The target is a thioesterase domain-containing protein from Bacteroidota, and the sequence here may cover just one of its domains.

Target sequence: MNIEELNNFCKDTLIGHLDIEFLEYGPDFVLARMPVDSKKIQPMGILHGGASLALAETVASVGSYFLVDPEKYAVMGMQVSGNHINPVTGGTVYARAELLHKGTMTHIWDVRIETEDKKPAALIRVTMAVVEKEKLRNK

The binder is a nanobody (VHH), numbered straight along its chain with no antibody numbering scheme.

Starting binder: EVQLVESGGGQVETGGSLRLSCQASGSTDDITVMAWFRQRPGKEREFVATIRVGDDSTTYGSSVKGRFTISRDNAKSTVYLQMNSLKPEDTAVYYCYAADNDDDSWGQGTQVTVSS

Computed backbone of the complex, before any changes:
């Protein structure tokens, strides 16, 4: 799945609803962007912290998905914890997930969210669970 | 526990082509991802291309997209990098990378030199 296919795969989901666009991925990173428009603003006029956490979990999930055999394993978010650094009132934010730890059943990602001019918006840690698909199908 | 050996590096003129190979040995059955990175003179190591073993999903760094192709031979546990339309900026040590669920491994690197 290349970048264009990945973006098409995500378009009719929460990811597409937030207008998240993947730009590049490799074996230890994912880069994406999200416009800060009225769908992402909280009532005081700044980027909603929850939108930032959704973006962070999204890029970490994609990173973990491409690290596993998708026929044998599923990935799902286990923990998302973040610090919101500078308020963002518009424009576009960029998220870069970098792999910190790859364990047998967990991946830990460090996600930095920045404005277009590289001002830090959030620093987020995501833990992804790696689960065997056969175990998910057991009743 | 996975060993990686690169080959196919060398000197080539601008506009030329090279094909790098990387053979994995050892505990190769659980490899999920193979990739190529490079380190240009005076620069940090940078991503070139990756391939996921299960479905051969591929992605490329922006500086090589359209010119380089990653592929693999599952029977030989080998990944390839076909490098076309080479430029002097492609001069670097090219490193093979492989990962399984537990660990990752790096090759020793192979030098590619593109002359004007």
């Amino acid at each position: 799945m290349n970048i264009e296919e990945l973006n098409n795969f995500c378009k009719d989901t929460l990811i597409g609803h937030l207008d998240i666009e993947f730009l590049e991925y490799g074996p230890d990173f994912v880069l994406a962007r999200m416009p800060v428009d009225s769908k992402k603003i909280q009532p005081m006029g700044i980027l909603h912290g929850g939108a930032s956490l959704a973006l962070a979990e999204t890029v970490a999930s994609v990173g973990s998905y491409f690290l596993v055999d998708p026929e044998k394993y599923a990935v799902m978010g286990m923990q998302v914890s973040g610090n919101h650094i500078n308020p963002v009132t518009g424009g576009t934010v960029y998220a870069r997930a970098e792999l910190l730890h790859k364990g047998t059943m967990t991946h830990i990602w460090d996600v930095r969210i920045e404005t277009e001019d590289k001002k830090p918006a959030a620093l987020i840690r995501v833990t992804m669970a790696v689960v065997e698909k056969e175990k998910l199908r057991n009743k | 526990e996975v060993q990686l050996v690169e080959s196919g590096g060398g000197q080539v003129e601008t506009g030329g082509s090279l094909r790098l190979s990387c053979q994995a040995s050892g505990s190769t059955d659980d490899i999920t991802v193979m990739a190529w990175f490079r380190q240009r003179p005076g620069k940090e190591r940078e991503f070139v291309a990756t391939i996921r073993v299960g479905d051969d999903s591929t992605t490329y760094g922006s500086s090589v997209k359209g010119r380089f192709t990653i592929s693999r031979d599952n029977a030989k546990s080998t990944v390839y990098l076909q490098m076309n339309s080479l430029k002097p900026e492609d001069t670097a040590v090219y490193y093979c990378y492989a990962a399984d669920n537990d660990d990752d491994s790096w090759g020793q690197g192979t030098q590619v030199t593109v002359s004007s």

The site on the target takes in helix residues Tyr65, Phe66 and Leu67, strand residues including Tyr25, Gly26, Phe29, Tyr73 and Lys102, and loop residues including Met1, Pro27, Val68 to Pro70, Gly103 and Thr104. Every structure and outcome here is a computer prediction, with no laboratory measurement behind it.

At the start, the binder's Phe37, Phe47, Thr50 and Tyr97 gather around the target's Pro27. CDR1 meets the target's Leu67, while CDR2 reaches Met1, Tyr25, Tyr65, Phe66 and Pro70. CDR3 hydrogen-bonds to the target's Lys102 and Thr104. Each design is built on the best one so far, the current lead, and compared with it. Swaps always refer to the binder.

One would expect the design with S57N, T58P, Y97H and N101V to bind much more weakly than the starting binder. In the current lead, Ser57 hydrogen-bonds to the backbone of the target's Met1 and Tyr97 rests on its Pro27, while Thr58 and Asn101 only graze the surface. The variant cannot be placed reliably, so its contacts are unknown. Proline could distort the CDR2 backbone, but with four swaps at once, none can be singled out.

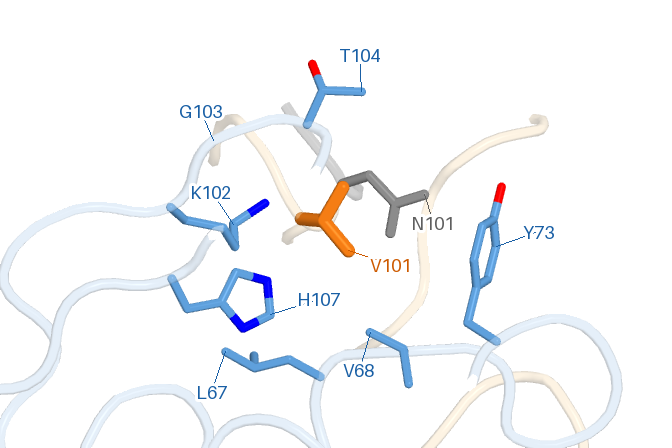
N101V is overlaid on the earlier pose near the target's Leu67, Tyr73, Lys102 and Thr104, with the old side chain gray, the new one orange and target residues blue. In every panel, a dashed line is a polar contact in that particular model; the discussion ignores those that don't recur across predictions.

For T59D, the predicted verdict is strongly destabilizing for binding. The binder's Thr59 lies against the target's Tyr25, and with aspartate there, no dependable pose emerges. A likely reason is that threonine's methyl group suits an aromatic neighbor, whereas a carboxylate is costly to shield from water.

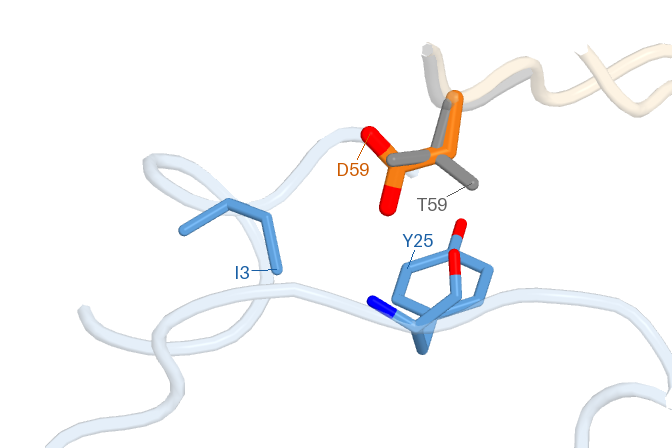
T59D is overlaid on the earlier pose beside the target's Ile3 and Tyr25.

The N101D design loses predicted affinity. Asn101, in CDR3, lightly brushes the target around Leu67, Tyr73 and Lys102 to Thr104, and the variant's placement is uncertain. Aspartate keeps the shape of asparagine but trades a hydrogen-bond donor for a negative charge, which this spot may dislike despite the nearby lysine.

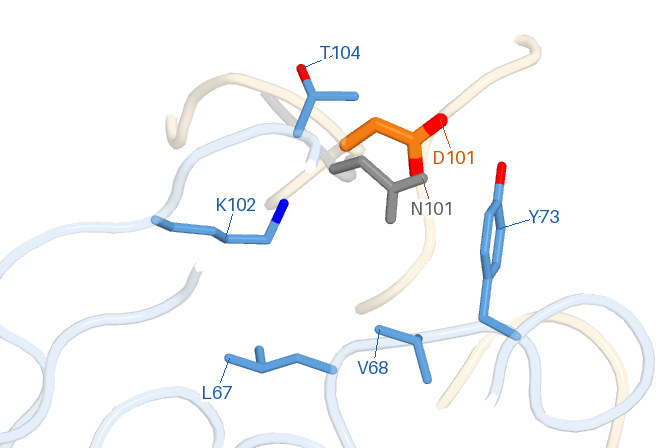
N101D is shown with the target's Leu67, Val68, Tyr73, Lys102 and Thr104.

Let's talk about S57G, which is predicted to hurt binding. The binder's Ser57 both touches the target's Met1 and hydrogen-bonds to its backbone. Glycine has no side chain to offer and may loosen CDR2, though the modelled complex is too uncertain to confirm either idea.

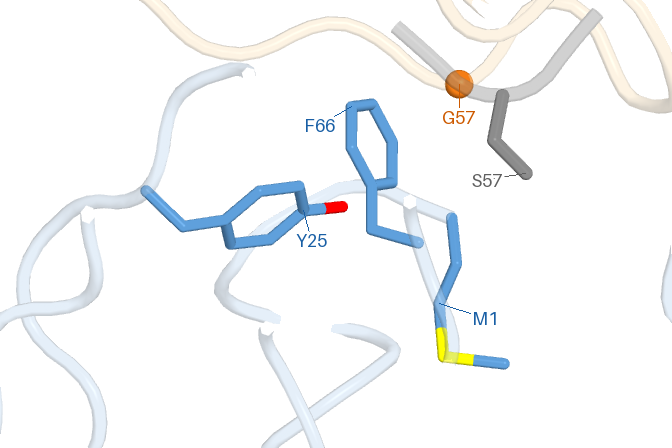
S57G is shown with the target's Met1, Tyr25 and Phe66.

Here's what G54S does to this binder: it raises predicted affinity sharply. Gly54, in CDR2, has no consistent contact with the target, but serine settles against the target's Asp69. The binder's Arg52 also gains a hydrogen bond to the backbone of the target's Val68. Serine is less flexible than glycine, so it may steady the loop and help position that arginine. This design becomes the current lead.

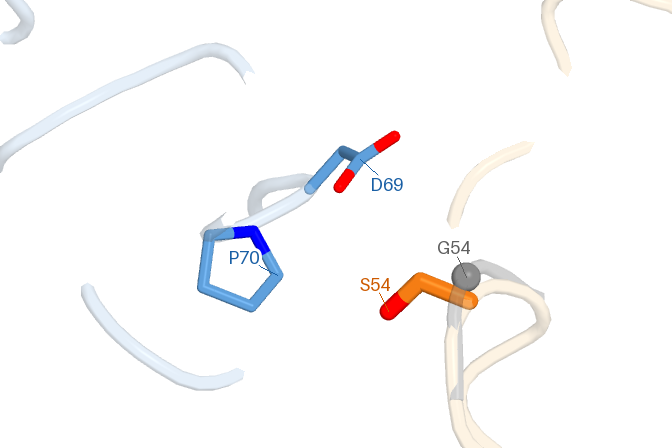
G54S is shown with the target's Asp69 and Pro70.

With T50I, D55E, T59P and Y97D together, one would expect far weaker binding than the current lead's. Thr50 and Tyr97 normally sit on the target's Pro27 and Thr59 on its Tyr25, while Asp55 has no regular partner. The variant yields no trustworthy pose. A charge beside Pro27 and a proline at binder position 59 are both plausible problems, but their effects cannot be separated.

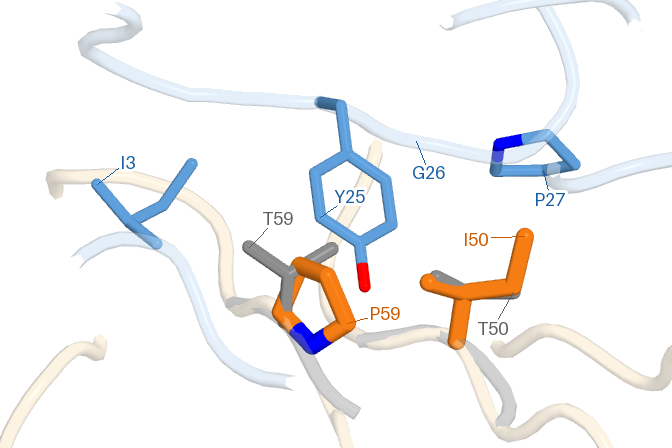
T50I and T59P are overlaid on the earlier pose near the target's Ile3, Tyr25, Gly26 and Pro27.

Y97Q alone comes out as strongly destabilizing for predicted binding. Where the binder's tyrosine packs against the target's Pro27, glutamine hardly reaches it, and the binder's Val33 also loses its contact with the target's Leu67. A new salt bridge from the binder's Asp104 to the target's Lys102 does not make up the difference. Aromatic rings stack well on proline, and this one probably helps seat the whole binder.

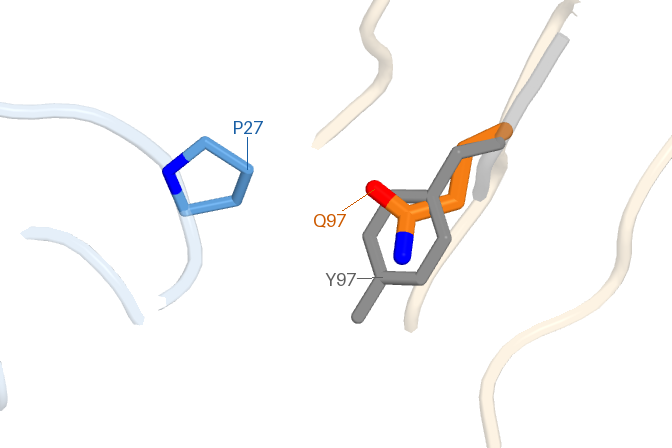
Y97Q is shown with the target's Pro27.

The N101E design gives up some predicted affinity. In the current lead, Asn101 hydrogen-bonds to the target's Tyr73, and glutamate keeps that bond, so the contacts do not explain the loss. Taken with N101D, it suggests that negative charge is unwelcome here, perhaps because CDR3 already carries several aspartates.

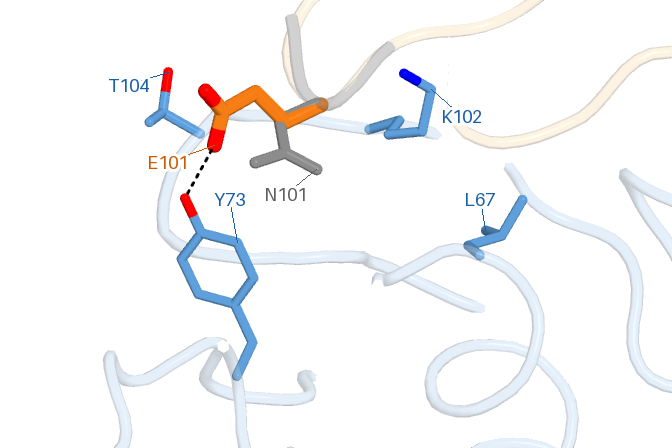
N101E is shown with the target's Leu67, Tyr73, Lys102 and Thr104.

Consider S57T, which hurts binding in the prediction. Like serine in the current lead, threonine bonds to the backbone of the target's Met1 and touches Met1 and Phe66. The difference appears at the binder's Arg52, which loses its packing against the target's Tyr65 and its bond to the Val68 backbone. The cost may therefore come from a shift elsewhere in CDR2.

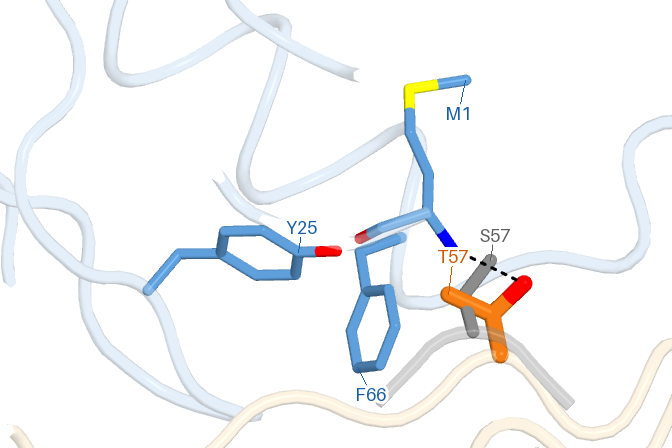
S57T is shown with the target's Met1, Tyr25 and Phe66.

As for D100T, it leaves predicted affinity about where it was. Binder position 100 hydrogen-bonds to the target's Lys102 through its own backbone, which threonine does just as well as aspartate. The binder's Asp102 gains some packing on the target's Thr104, with no clear benefit, and the current lead stays.

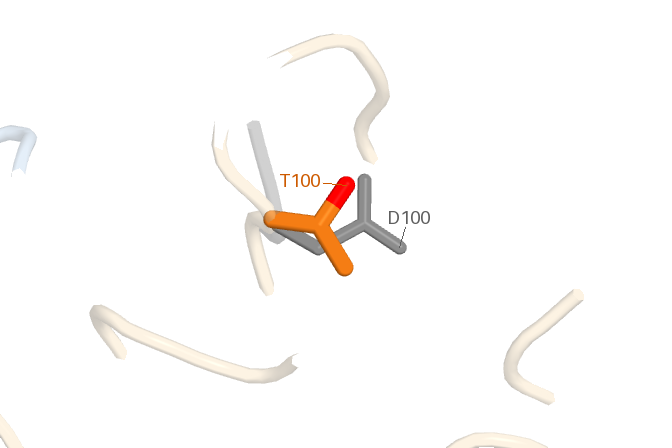
D100T is shown with no target residue close enough to be drawn.

One would expect the A99S design to bind more tightly than the current lead. Ala99, in CDR3, only skims the target's Lys102, while serine forms a hydrogen bond with it. Nearby, the binder's Asp102 trades its hydrogen bond to the target's Thr104 for packing on Gly103 and Thr104. The likely gain is a polar partner for the lysine with little added bulk. This design takes over as the current lead.

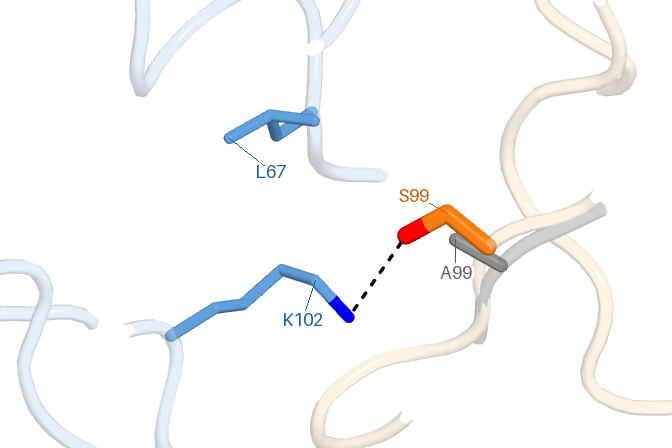
A99S is shown with the target's Leu67 and Lys102.

For T50F, S57I, D100T and N101Q together, the predicted verdict is stabilizing for binding. Thr50 touches only the target's Pro27 in the current lead, whereas phenylalanine spreads across Tyr25, Gly26, Pro27 and Phe66. Ile57 gives up serine's hydrogen bond but lies against the target's Met1 and Phe66, and Thr100 keeps the backbone bond to its Lys102.

Gln101 turns a glancing contact into packing on the target's Tyr73 and Thr104, with hydrogen bonds to Tyr73 and the Thr104 backbone. Broader nonpolar contact and a longer neutral amide could both help, but no one swap can take the credit. All four carry forward into the current lead.

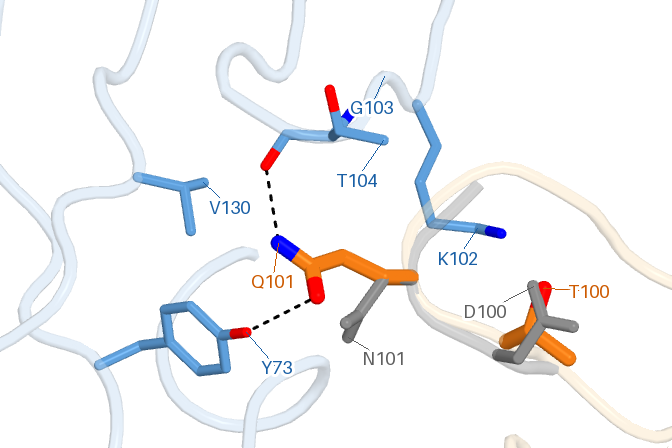
N101Q and D100T are shown with the target's Tyr73, Lys102, Gly103, Thr104 and Val130.

The design carrying R52K, I57S, Q101F and D102Y loses a great deal of predicted affinity. In the current lead, Arg52 bonds to the backbones of the target's Tyr65 and Val68, Ile57 covers Met1 and Phe66, Gln101 bonds to Tyr73 and Thr104, and Asp102 lies on Gly103 and Thr104. The variant has no reliable pose. Lysine lacks arginine's broad fan of donors, and phenylalanine cannot replace glutamine's side-chain bonds, though the cause remains unresolved.

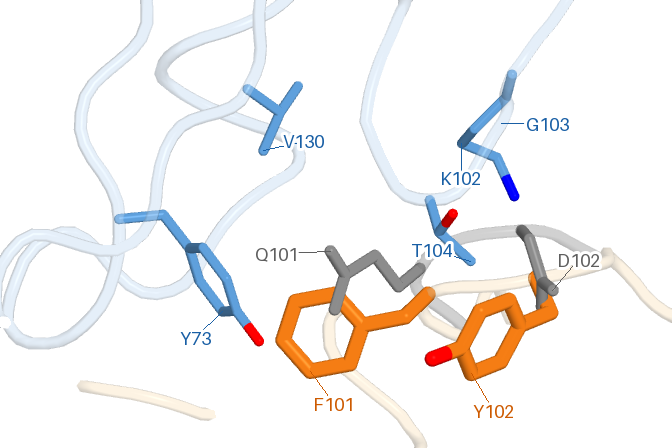
Q101F and D102Y are overlaid on the earlier pose near the target's Tyr73, Lys102, Gly103, Thr104 and Val130.

Let's turn to R52K, D55N, Y97E and D102S, which together are predicted to hurt binding badly. They alter the binder's arginine, its ring on the target's Pro27, its faint touch on Pro70 and its packing on Gly103 and Thr104. Again the pose is uncertain. Losing Tyr97 could be enough, judging by Y97Q, so this design does not isolate the value of Arg52.

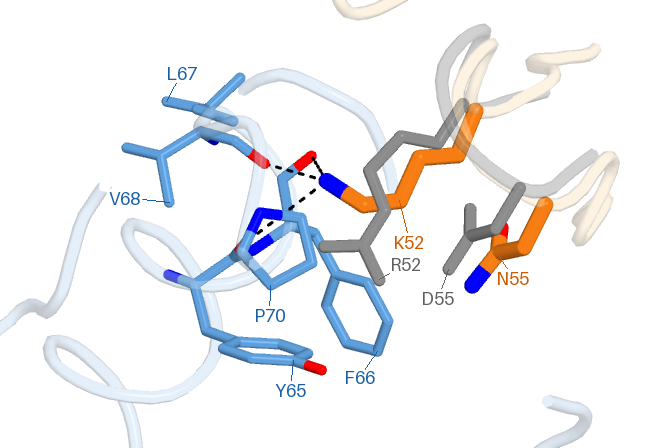
R52K and D55N are shown with the target's Tyr65, Phe66, Leu67, Val68 and Pro70.

Here's what T100W does: it keeps predicted affinity roughly unchanged. The backbone bond to the target's Lys102 survives, while the binder's Gln101 loses its hold on the target's Tyr73 and gains a backbone bond to Lys102. Since aspartate, threonine and tryptophan all fare alike, the side chain at position 100 probably faces mostly away from the target. The current lead is kept.

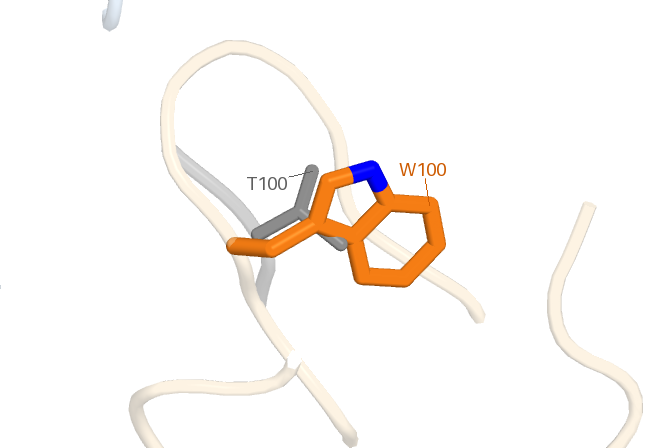
T100W is shown with no target residue near enough to be drawn.

The best design overall carries T50F, G54S, S57I, A99S, D100T and N101Q. It is predicted to bind far better than the starting binder, with a confidently modelled interface.

Final binder: EVQLVESGGGQVETGGSLRLSCQASGSTDDITVMAWFRQRPGKEREFVAFIRVSDDITTYGSSVKGRFTISRDNAKSTVYLQMNSLKPEDTAVYYCYASTQDDDSWGQGTQVTVSS

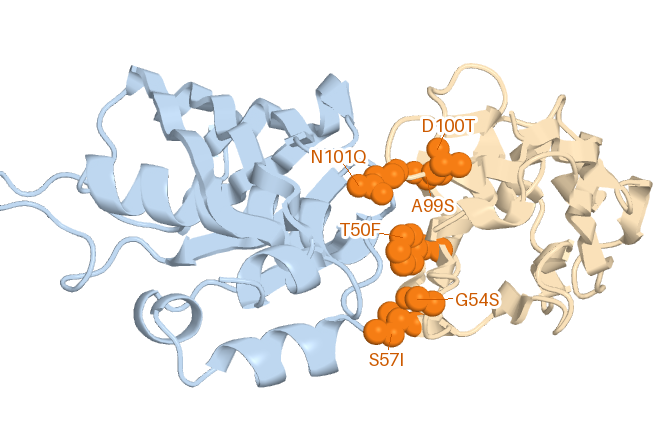
The whole final complex is shown with the target pale blue, the binder pale orange and the side chains that differ from the start as orange spheres.

Against this target, the predictions favor aromatic cover around Pro27, supplied by the binder's Phe37, Phe47, Phe50 and Tyr97, with the tyrosine best supported by direct evidence. Along the target's Tyr65 to Pro70, they favor Arg52 bonding to the backbone and a small serine at 54, with Thr32 and Val33 meeting Leu67. Thr59 suits the target's Tyr25, and Ile57 fits against its Met1 and Phe66.

In CDR3, the predictions favor serine at 99 for the target's Lys102 and a neutral amide at 101 for its Tyr73 and Thr104, while position 100 tolerates very different side chains. Phe50, Ile57 and Gln101 are supported only as a group. The changes to avoid are negative charge at 59 or 101, loss of the ring at 97, and glycine or threonine in place of serine at 57.